# Mutating a minibinder against a transglycosylase SLT domain-containing protein

The target was a bacterial transglycosylase SLT domain-containing protein.

Target sequence: MWRSLILVAGLLVGAGPVLANSTDSDPELRAELKAAARSAGSFTDRFEAEVWLVDMSQRIQDWVGDTGERMRILKLVHREATRAGLEPELVLSVIHVESLFNRFAISSAGAQGLMQVMPFWKREIGRQGDNLTRIETNLRYGTTILKHYLEREDGDLIRALARYNGSLGQTWYPERVMKAWDAHYFVDH

Starting binder: MSEEYKADAFYMAAKWYLRLKRHGADPNRVAKWFKLSPEEFEEVKKFAEEHLIEEEEAEEEEE

This is the structural model for those sequences.
């Protein structure tokens, strides 16, 4: 019964997520990318959005296999990073280090989701009823927290990253984030 | 800020200066990320170019 309902839902979608080697050979993926680019208000134009989404989708597909979830993560990362004045690729690098894109990650200390947000932040800047495993919610908290630390450190990204992880005065966490940036998310112009 | 932190941050900035140049990116982003004065950034660049090129080459060979 449950498996039959899943199969029916998949057929009703009609254009289910398909892992593709190229967007030019997958009309369903191309359509989904165009829809995401049209709704991505943080980009300056739709071609910029489409290029960035295709590029980053290929970079993270081994960690986020579902195309719909992958596009939702990428669109929301770009939106929330831009809102916070952060480079989207930096936010992707933090997600990489914190959860490797597992939105349901929970640490032994209780940090949750893509950016490993501690629940006490719900009292500090949000609402106690918020669900930190939701993509949009987690990204709003994580980018707001990192922005706050950047302001507190007068733009010093290295100290802000160290604060984010609780290791102010040390460089190991900022180095880990920037290594992920260099290896996976860096954009050459 | 401790002297150990300052030394570690300086070394990290110098490595990232070379990495950004390798990517064809704007290396002045390092000055922003590490909040370096123009004088500190010149010291970082000088150190990186005089002392770290062989280390960067070894890291590239691992790739």
């Amino acid at each position: 019964m449950w498996r039959s309902l899943i199969l029916v839902a998949g057929l009703l979608v009609g254009a289910g997520p398909v892992l593709a080697n190229s967007t030019d050979s997958d009309p369903e993926l191309r359509a989904e990318l165009k829809a995401a680019a049209r709704s991505a208000g943080s980009f300056t134009d739709r071609f910029e959005a489409e290029v960035w989404l295709v590029d980053m989708s290929q970079r993270i597909q081994d960690w986020v296999g579902d195309t719909g979830e992958r596009m939702r993560i990428l669109k929301l990362v770009h939106r929330e990073a831009t809102r916070a004045g952060l480079e989207p690729e930096l936010v992707l690098s933090v997600i990489h280090v914190e959860s490797l894109f597992n939105r349901f990650a929970i640490s032994s200390a209780g940090a949750q989701g893509l950016m490993q947000v501690m629940p006490f932040w719900k009292r500090e800047i949000g609402r106690q009823g918020d669900n930190l495993t939701r993509i949009e919610t987690n990204l709003r908290y994580g980018t707001t927290i990192l922005k706050h630390y950047l302001e507190r450190e007068d733009g010093d990204l290295i100290r802000a990253l160290a604060r984010y992880n609780g290791s102010l005065g040390q460089t190991w966490y900022p180095e880990r984030v920037m290594k992920a940036w260099d290896a996976h998310y860096f954009v050459d112009h | 800020m401790s002297e150990e932190y300052k030394a570690d941050a300086f070394y990290m900035a110098a490595k990232w200066y070379l990495r950004l140049k390798r990517h064809g990116a704007d290396p002045n982003r390092v000055a922003k990320w590490f909040k370096l004065s123009p004088e500190e950034f010149e010291e970082v660049k000088k150190f990186a170019e005089e002392h770290l090129i062989e280390e960067e080459e070894a890291e590239e060979e691992e790739e």

Nothing here was measured; every structure and every effect on binding is a computed prediction.

## The edges of the interface and helix 3

The first candidate combined Y5Q and A25F, and its predicted binding was far worse than that of the starting design. Binder Tyr5, in helix 1, had rested against target Gly169, Gln170 and Thr171, while binder Ala25, in the following loop, had touched target Phe186. The mutant could not be placed reliably on the target. Losing the flat ring or crowding the loop could each have been responsible, and both mutations were dropped.

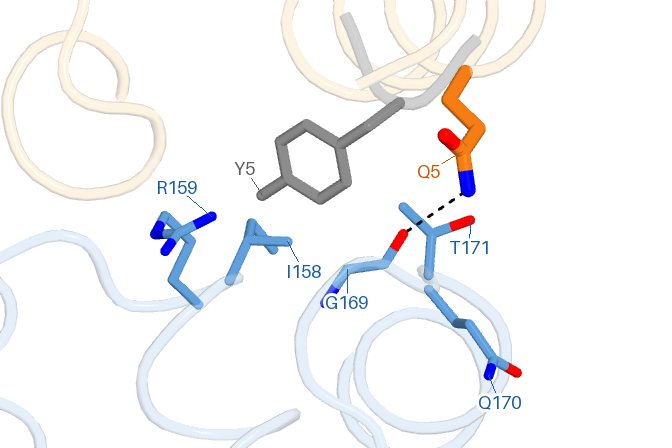
Y5Q, with the old side chain in gray, the new one in orange, and target Ile158, Arg159, Gly169, Gln170 and Thr171 in blue. In every panel, a dashed line is a polar contact in that particular model; the discussion ignores those that don't recur across predictions.

For E61L, the predicted verdict on binding was neutral. Neither glutamate nor leucine at this helix 3 position made a lasting contact with the target, so the starting design stayed.

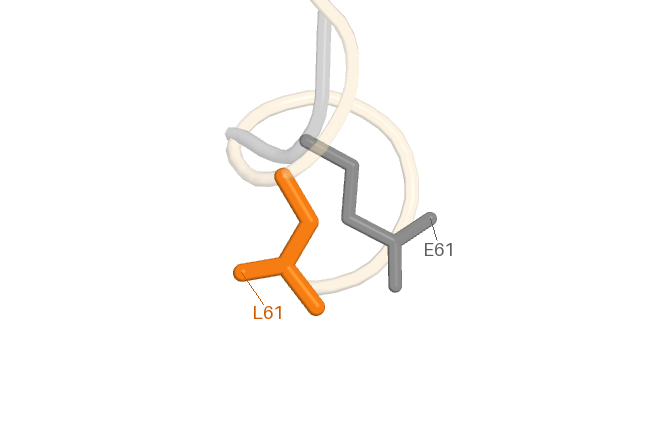
E61L, with no target residue near enough to be drawn.

With M1Y and R29I, predicted affinity decreased relative to the starting design. Binder Met1 had lain against target Arg159, and binder Arg29, in helix 2, had formed a salt bridge with target Glu87 while touching Phe186. Isoleucine cannot supply that charge pair, which was a plausible cause, but the model gave no trustworthy pose and the two effects could not be separated. Neither mutation was kept.

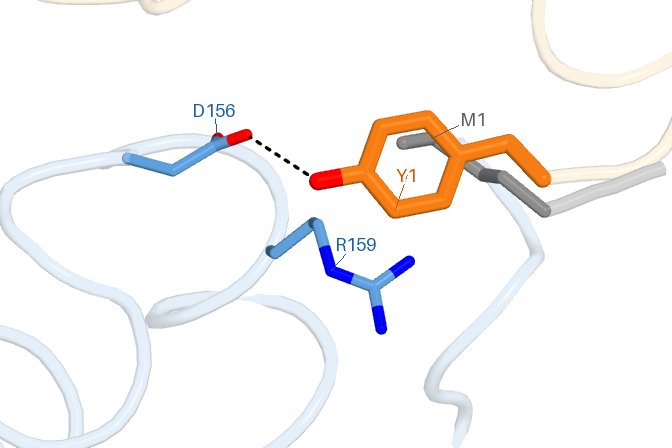
M1Y beside target Asp156 and Arg159.

## Helix 1 and the target surface from Gly169 to Phe186

The next candidate carried R19V alone, and the result was a large predicted gain in binding. Binder Arg19, in helix 1, had formed a salt bridge with target Asp182; valine simply packed against the same residue, and binder Lys35 picked up a contact with target Gly155. An exposed salt bridge often earns little once the costs of shedding water and ordering a long side chain are paid, which may explain why a compact residue did better. R19V was carried forward.

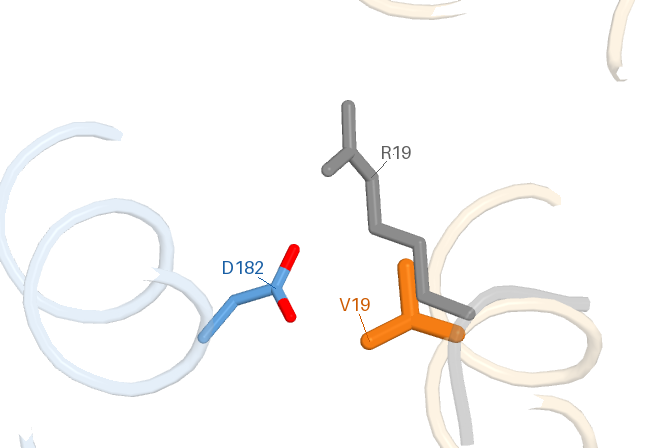
R19V beside target Asp182.

What M12F and H23K did together was boost predicted binding further. Binder Phe12 kept the methionine's contacts with target Pro174, Glu175 and Met178 and also reached Ile158, suggesting that the ring filled this largely nonpolar patch more fully.

Binder His23 had hydrogen-bonded to target Asp182 and touched Phe186. Lysine stayed against Phe186 and engaged Asp182 through packing, a salt bridge and a hydrogen bond to its backbone. A salt bridge between binder Lys15 and target Glu175 was lost. Either mutation could have supplied the gain, and both joined the best design so far.

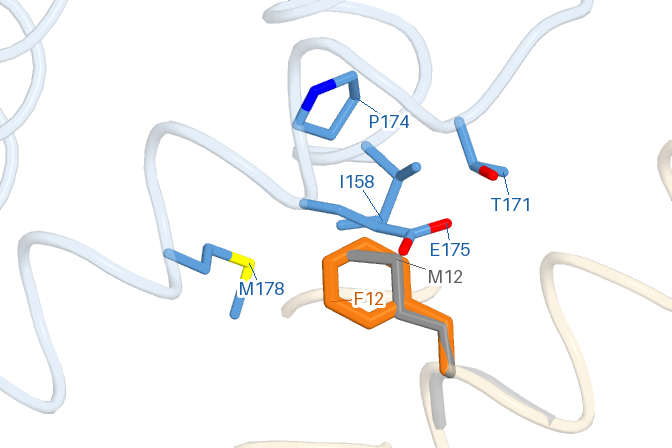
M12F among target Ile158, Thr171, Pro174, Glu175 and Met178.

The effect of Y5H and F12E on modelled target engagement was a sharp reduction from the best design so far. No dependable pose emerged to show what became of the contacts made by binder Tyr5 and Phe12. Glutamate at position 12 would have brought a charge into a nonpolar patch, next to the like charge of target Glu175, and histidine may have covered the target's Gly169 to Thr171 stretch less well. The pair was discarded.

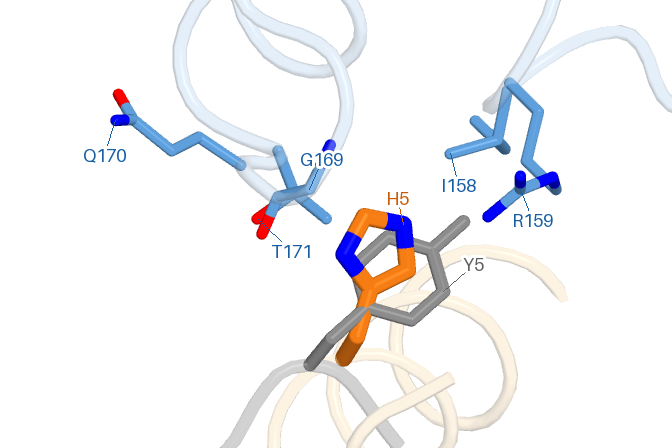
Y5H near target Ile158, Arg159, Gly169, Gln170 and Thr171.

## Binder position 16 and sites away from the target

After K45M and I53T, predicted binding was on par with that of the best design so far. Both positions lay in binder helix 3 and had no persistent target contact before or after, and the pair was not adopted.

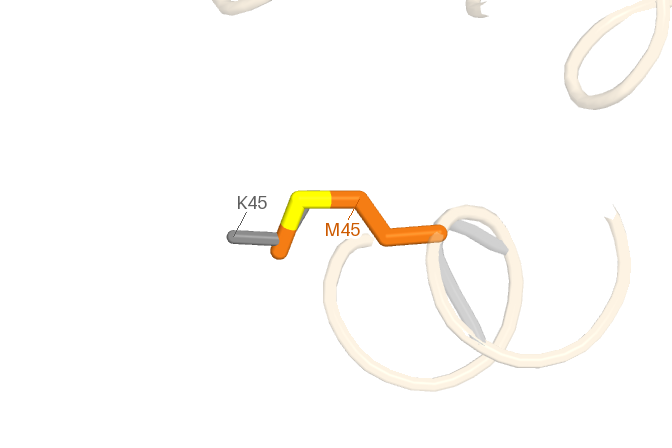
K45M, with the old binder laid onto the new pose and no target residue within drawing range.

For W16M with P38E, the computed verdict on binding was neutral. Binder Trp16, in helix 1, had packed against target Met178 and Asp182, whereas methionine touched Met178 and Trp181. Its neighbours adjusted: binder Leu20 and Lys23 gained target Trp181, binder Phe12 gained target Thr171, and binder Leu20 and Arg29 lost target Phe186. Position 38, in helix 3, stayed clear of the target. One packing arrangement seemed to have been traded for an equivalent one, and neither mutation was retained.

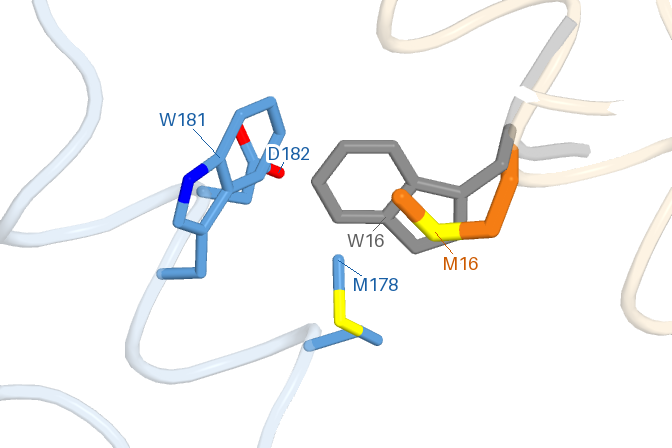
W16M beside target Met178, Trp181 and Asp182.

Following E63D, predicted affinity was maintained. The mutation shortened the binder's C-terminal side chain without changing its charge, and neither version held on to the target. The best design so far was unchanged.

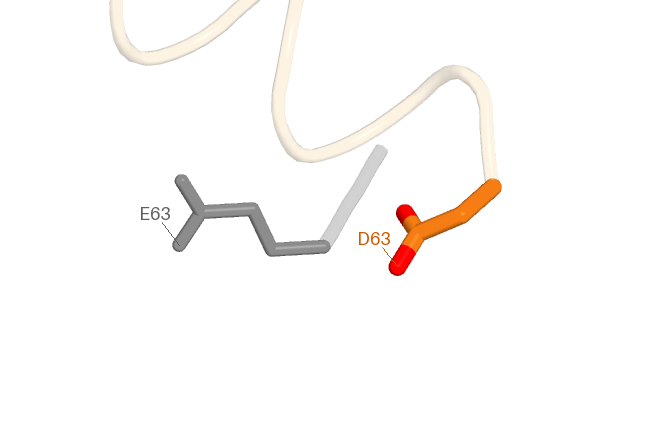
E63D, with the old binder superposed on the new pose and no target residue close enough to show.

The candidate with Y11K and K45M gave a predicted gain in binding over the best design so far. Neither binder position 11, in helix 1, nor position 45 made a stable target contact before or after. The only new contact was between binder Trp16 and target Phe186, so the interface offered little explanation. K45M had appeared in a neutral pair earlier, which hinted at Y11K, but no candidate tested that mutation alone. Both were carried forward.

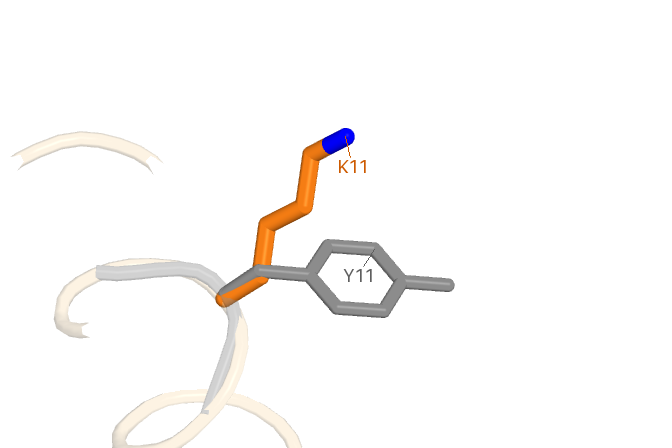
Y11K, with no target residue near enough to appear.

## The binder's N-terminus and the contact face of helix 1

M1E and A9L essentially left predicted binding as it was. Binder Glu1 replaced the methionine's packing against target Arg159 with a salt bridge. Binder Ala9 had only grazed target Thr171, while leucine packed against both Thr171 and Ile158. However, binder Asp8 lost target Thr171 and binder Trp16 lost target Phe186, so the gains and losses may have cancelled. The pair was set aside.

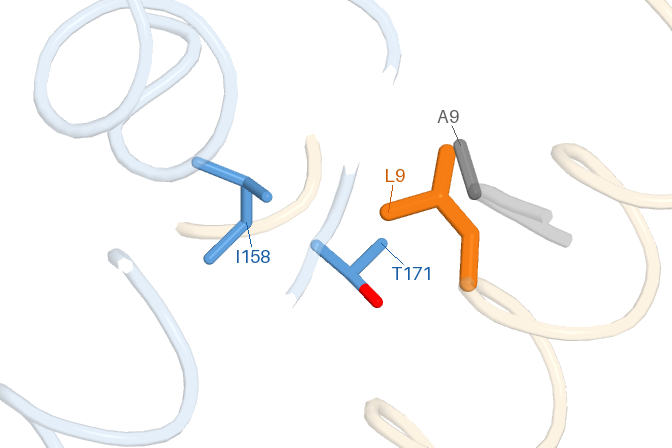
A9L beside target Ile158 and Thr171.

With F12T and L20K, modelled engagement of the target fell far below that of the best design so far. Binder Phe12 had covered target Ile158, Pro174, Glu175 and Met178, and binder Leu20 had leaned on target Phe186; the mutant had no reliable placement. Threonine is much smaller than phenylalanine and lysine is charged, so either could have spoiled the nonpolar packing. As with F12E, a second mutation prevented blaming position 12 alone. Neither was kept.

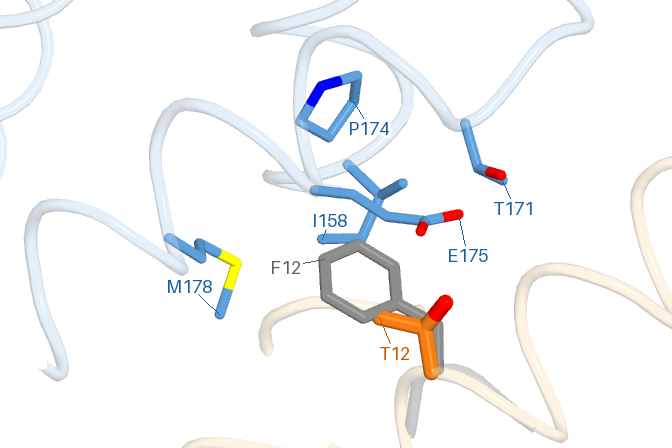
F12T, with the variant laid onto the earlier design's pose, among target Ile158, Thr171, Pro174, Glu175 and Met178.

## Helix 3 and the target surface around Trp181

Predicted binding after V44A was far worse than that of the best design so far. Neither valine nor alanine at this helix 3 position made a sustained target contact, yet binder Tyr5, Asp8 and Trp16 lost their contacts with target Gln170, Thr171 and Phe186, respectively. The valine may have supported the fold that held helix 1 in position, and it stayed in the design.

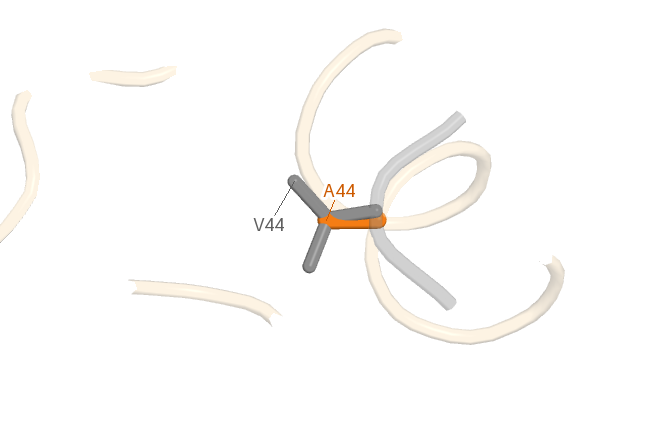
V44A, with no target residue close enough to be drawn.

For Y5N with W33L, the predicted verdict on binding was strongly unfavorable. Binder Asn5 kept only target Gly169, giving up the tyrosine's contacts with Gln170 and Thr171. Binder Trp33, in helix 2, had packed against target Leu157, Met178 and Trp181 and made a backbone-to-backbone hydrogen bond with Leu157. Leucine still touched Leu157 and Trp181 but lost Met178 and the hydrogen bond.

The salt bridge from binder Lys35 to target Asp154 also disappeared, as did the contact between binder Trp16 and target Phe186. The large rings probably helped seat the binder, though their shares in the loss could not be told apart. Both mutations were rejected.

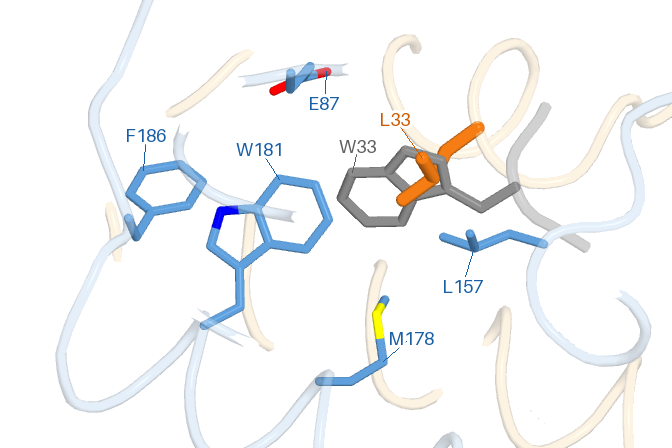
W33L among target Glu87, Leu157, Met178, Trp181 and Phe186.

Following W16M and E63D, predicted affinity stayed about level with that of the best design so far. Binder Met16 again kept the tryptophan's contact with target Met178 and reached Trp181, while giving up Asp182 and Phe186. Binder Leu20 switched from target Phe186 to Trp181, and target Thr171 was touched by binder Phe12 instead of Asp8. Binder position 63 still had no lasting target contact. As before, the flexible, nonpolar methionine seemed to allow a different but comparable packing of helix 1, and neither mutation was carried forward.

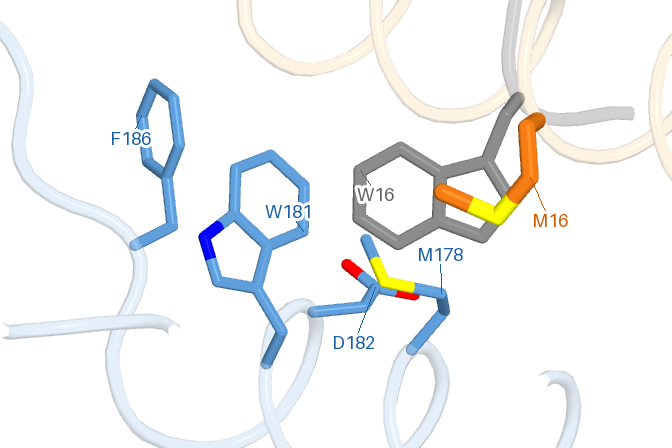
W16M beside target Met178, Trp181, Asp182 and Phe186.

The candidate with R29Y and F34D gave a steep predicted loss in binding relative to the best design so far. Binder Tyr29 packed against target Glu87 and Trp181 in place of the arginine's salt bridge with Glu87. Binder Phe34, also in helix 2, had rested on target Ile158, while aspartate, a poor match for that hydrocarbon side chain, found no lasting partner.

The pose also shifted. Binder Lys15 gained a salt bridge to target Glu175, and binder Trp16 packed against and hydrogen-bonded to the same glutamate while leaving target Phe186. Binder Tyr5 and Asp8 both lost target Thr171. The new contacts apparently did not make up for the old ones, and the pair was dropped.

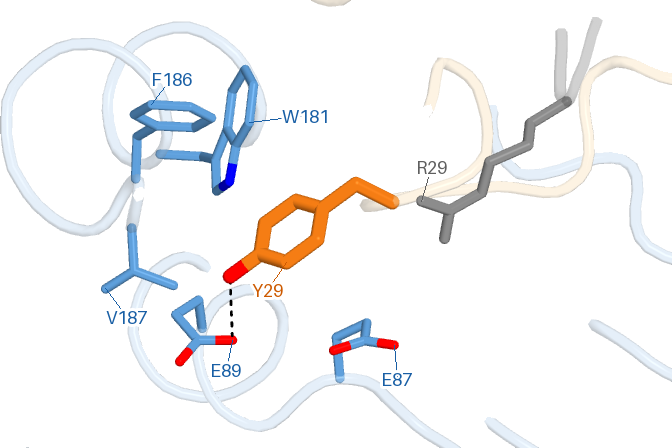
R29Y, with the old binder laid onto the new pose, near target Glu87, Glu89, Trp181, Phe186 and Val187.

## The whole interface

The best design overall carried Y11K, M12F, R19V, H23K and K45M. Its predicted binding was far better than that of the starting design, and its interface was modelled with confidence.

Final binder: MSEEYKADAFKFAAKWYLVLKRKGADPNRVAKWFKLSPEEFEEVMKFAEEHLIEEEEAEEEEE

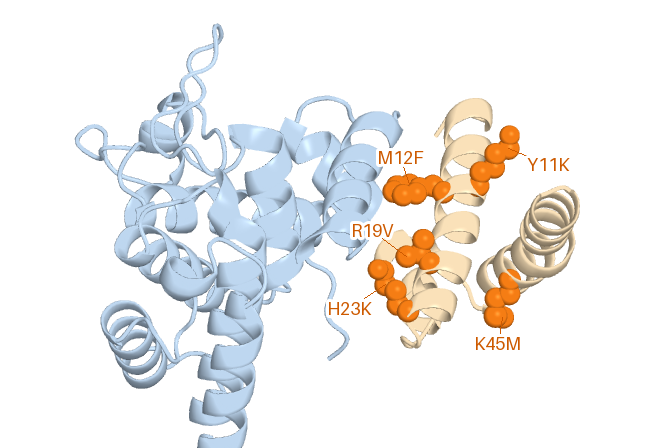
The final complex, with the target in pale blue, the binder in pale orange and the side chains that differ from the start as orange spheres.

The predictions favored a binder that covered the target's nonpolar surface with large side chains: Phe12 over target Ile158, Pro174 and Met178, Trp33 against target Leu157, Met178 and Trp181, Phe34 on target Ile158, and Leu20 on target Phe186. Binder Tyr5 extended this cover to the target's Gly169 to Thr171 stretch. Every candidate that put a smaller or charged residue at one of these positions fared far worse, although each carried two mutations. Binder position 16 was more tolerant, accepting methionine as well as tryptophan.

Around target Asp182, the predictions favored compact valine over arginine at binder position 19, the only gain traced to a single mutation. Binder Arg22 and Lys23 supplied the salt bridges to that aspartate in the final model, while binder Arg29 and Lys35 paired with target Glu87 and Asp154. Both candidates that replaced Arg29 did worse, again alongside a second mutation.

The changes to avoid, on these predictions, were putting charge on the nonpolar face, shrinking the rings at binder positions 5, 12, 33 and 34, and trimming binder Val44, which mattered even without a steady contact of its own.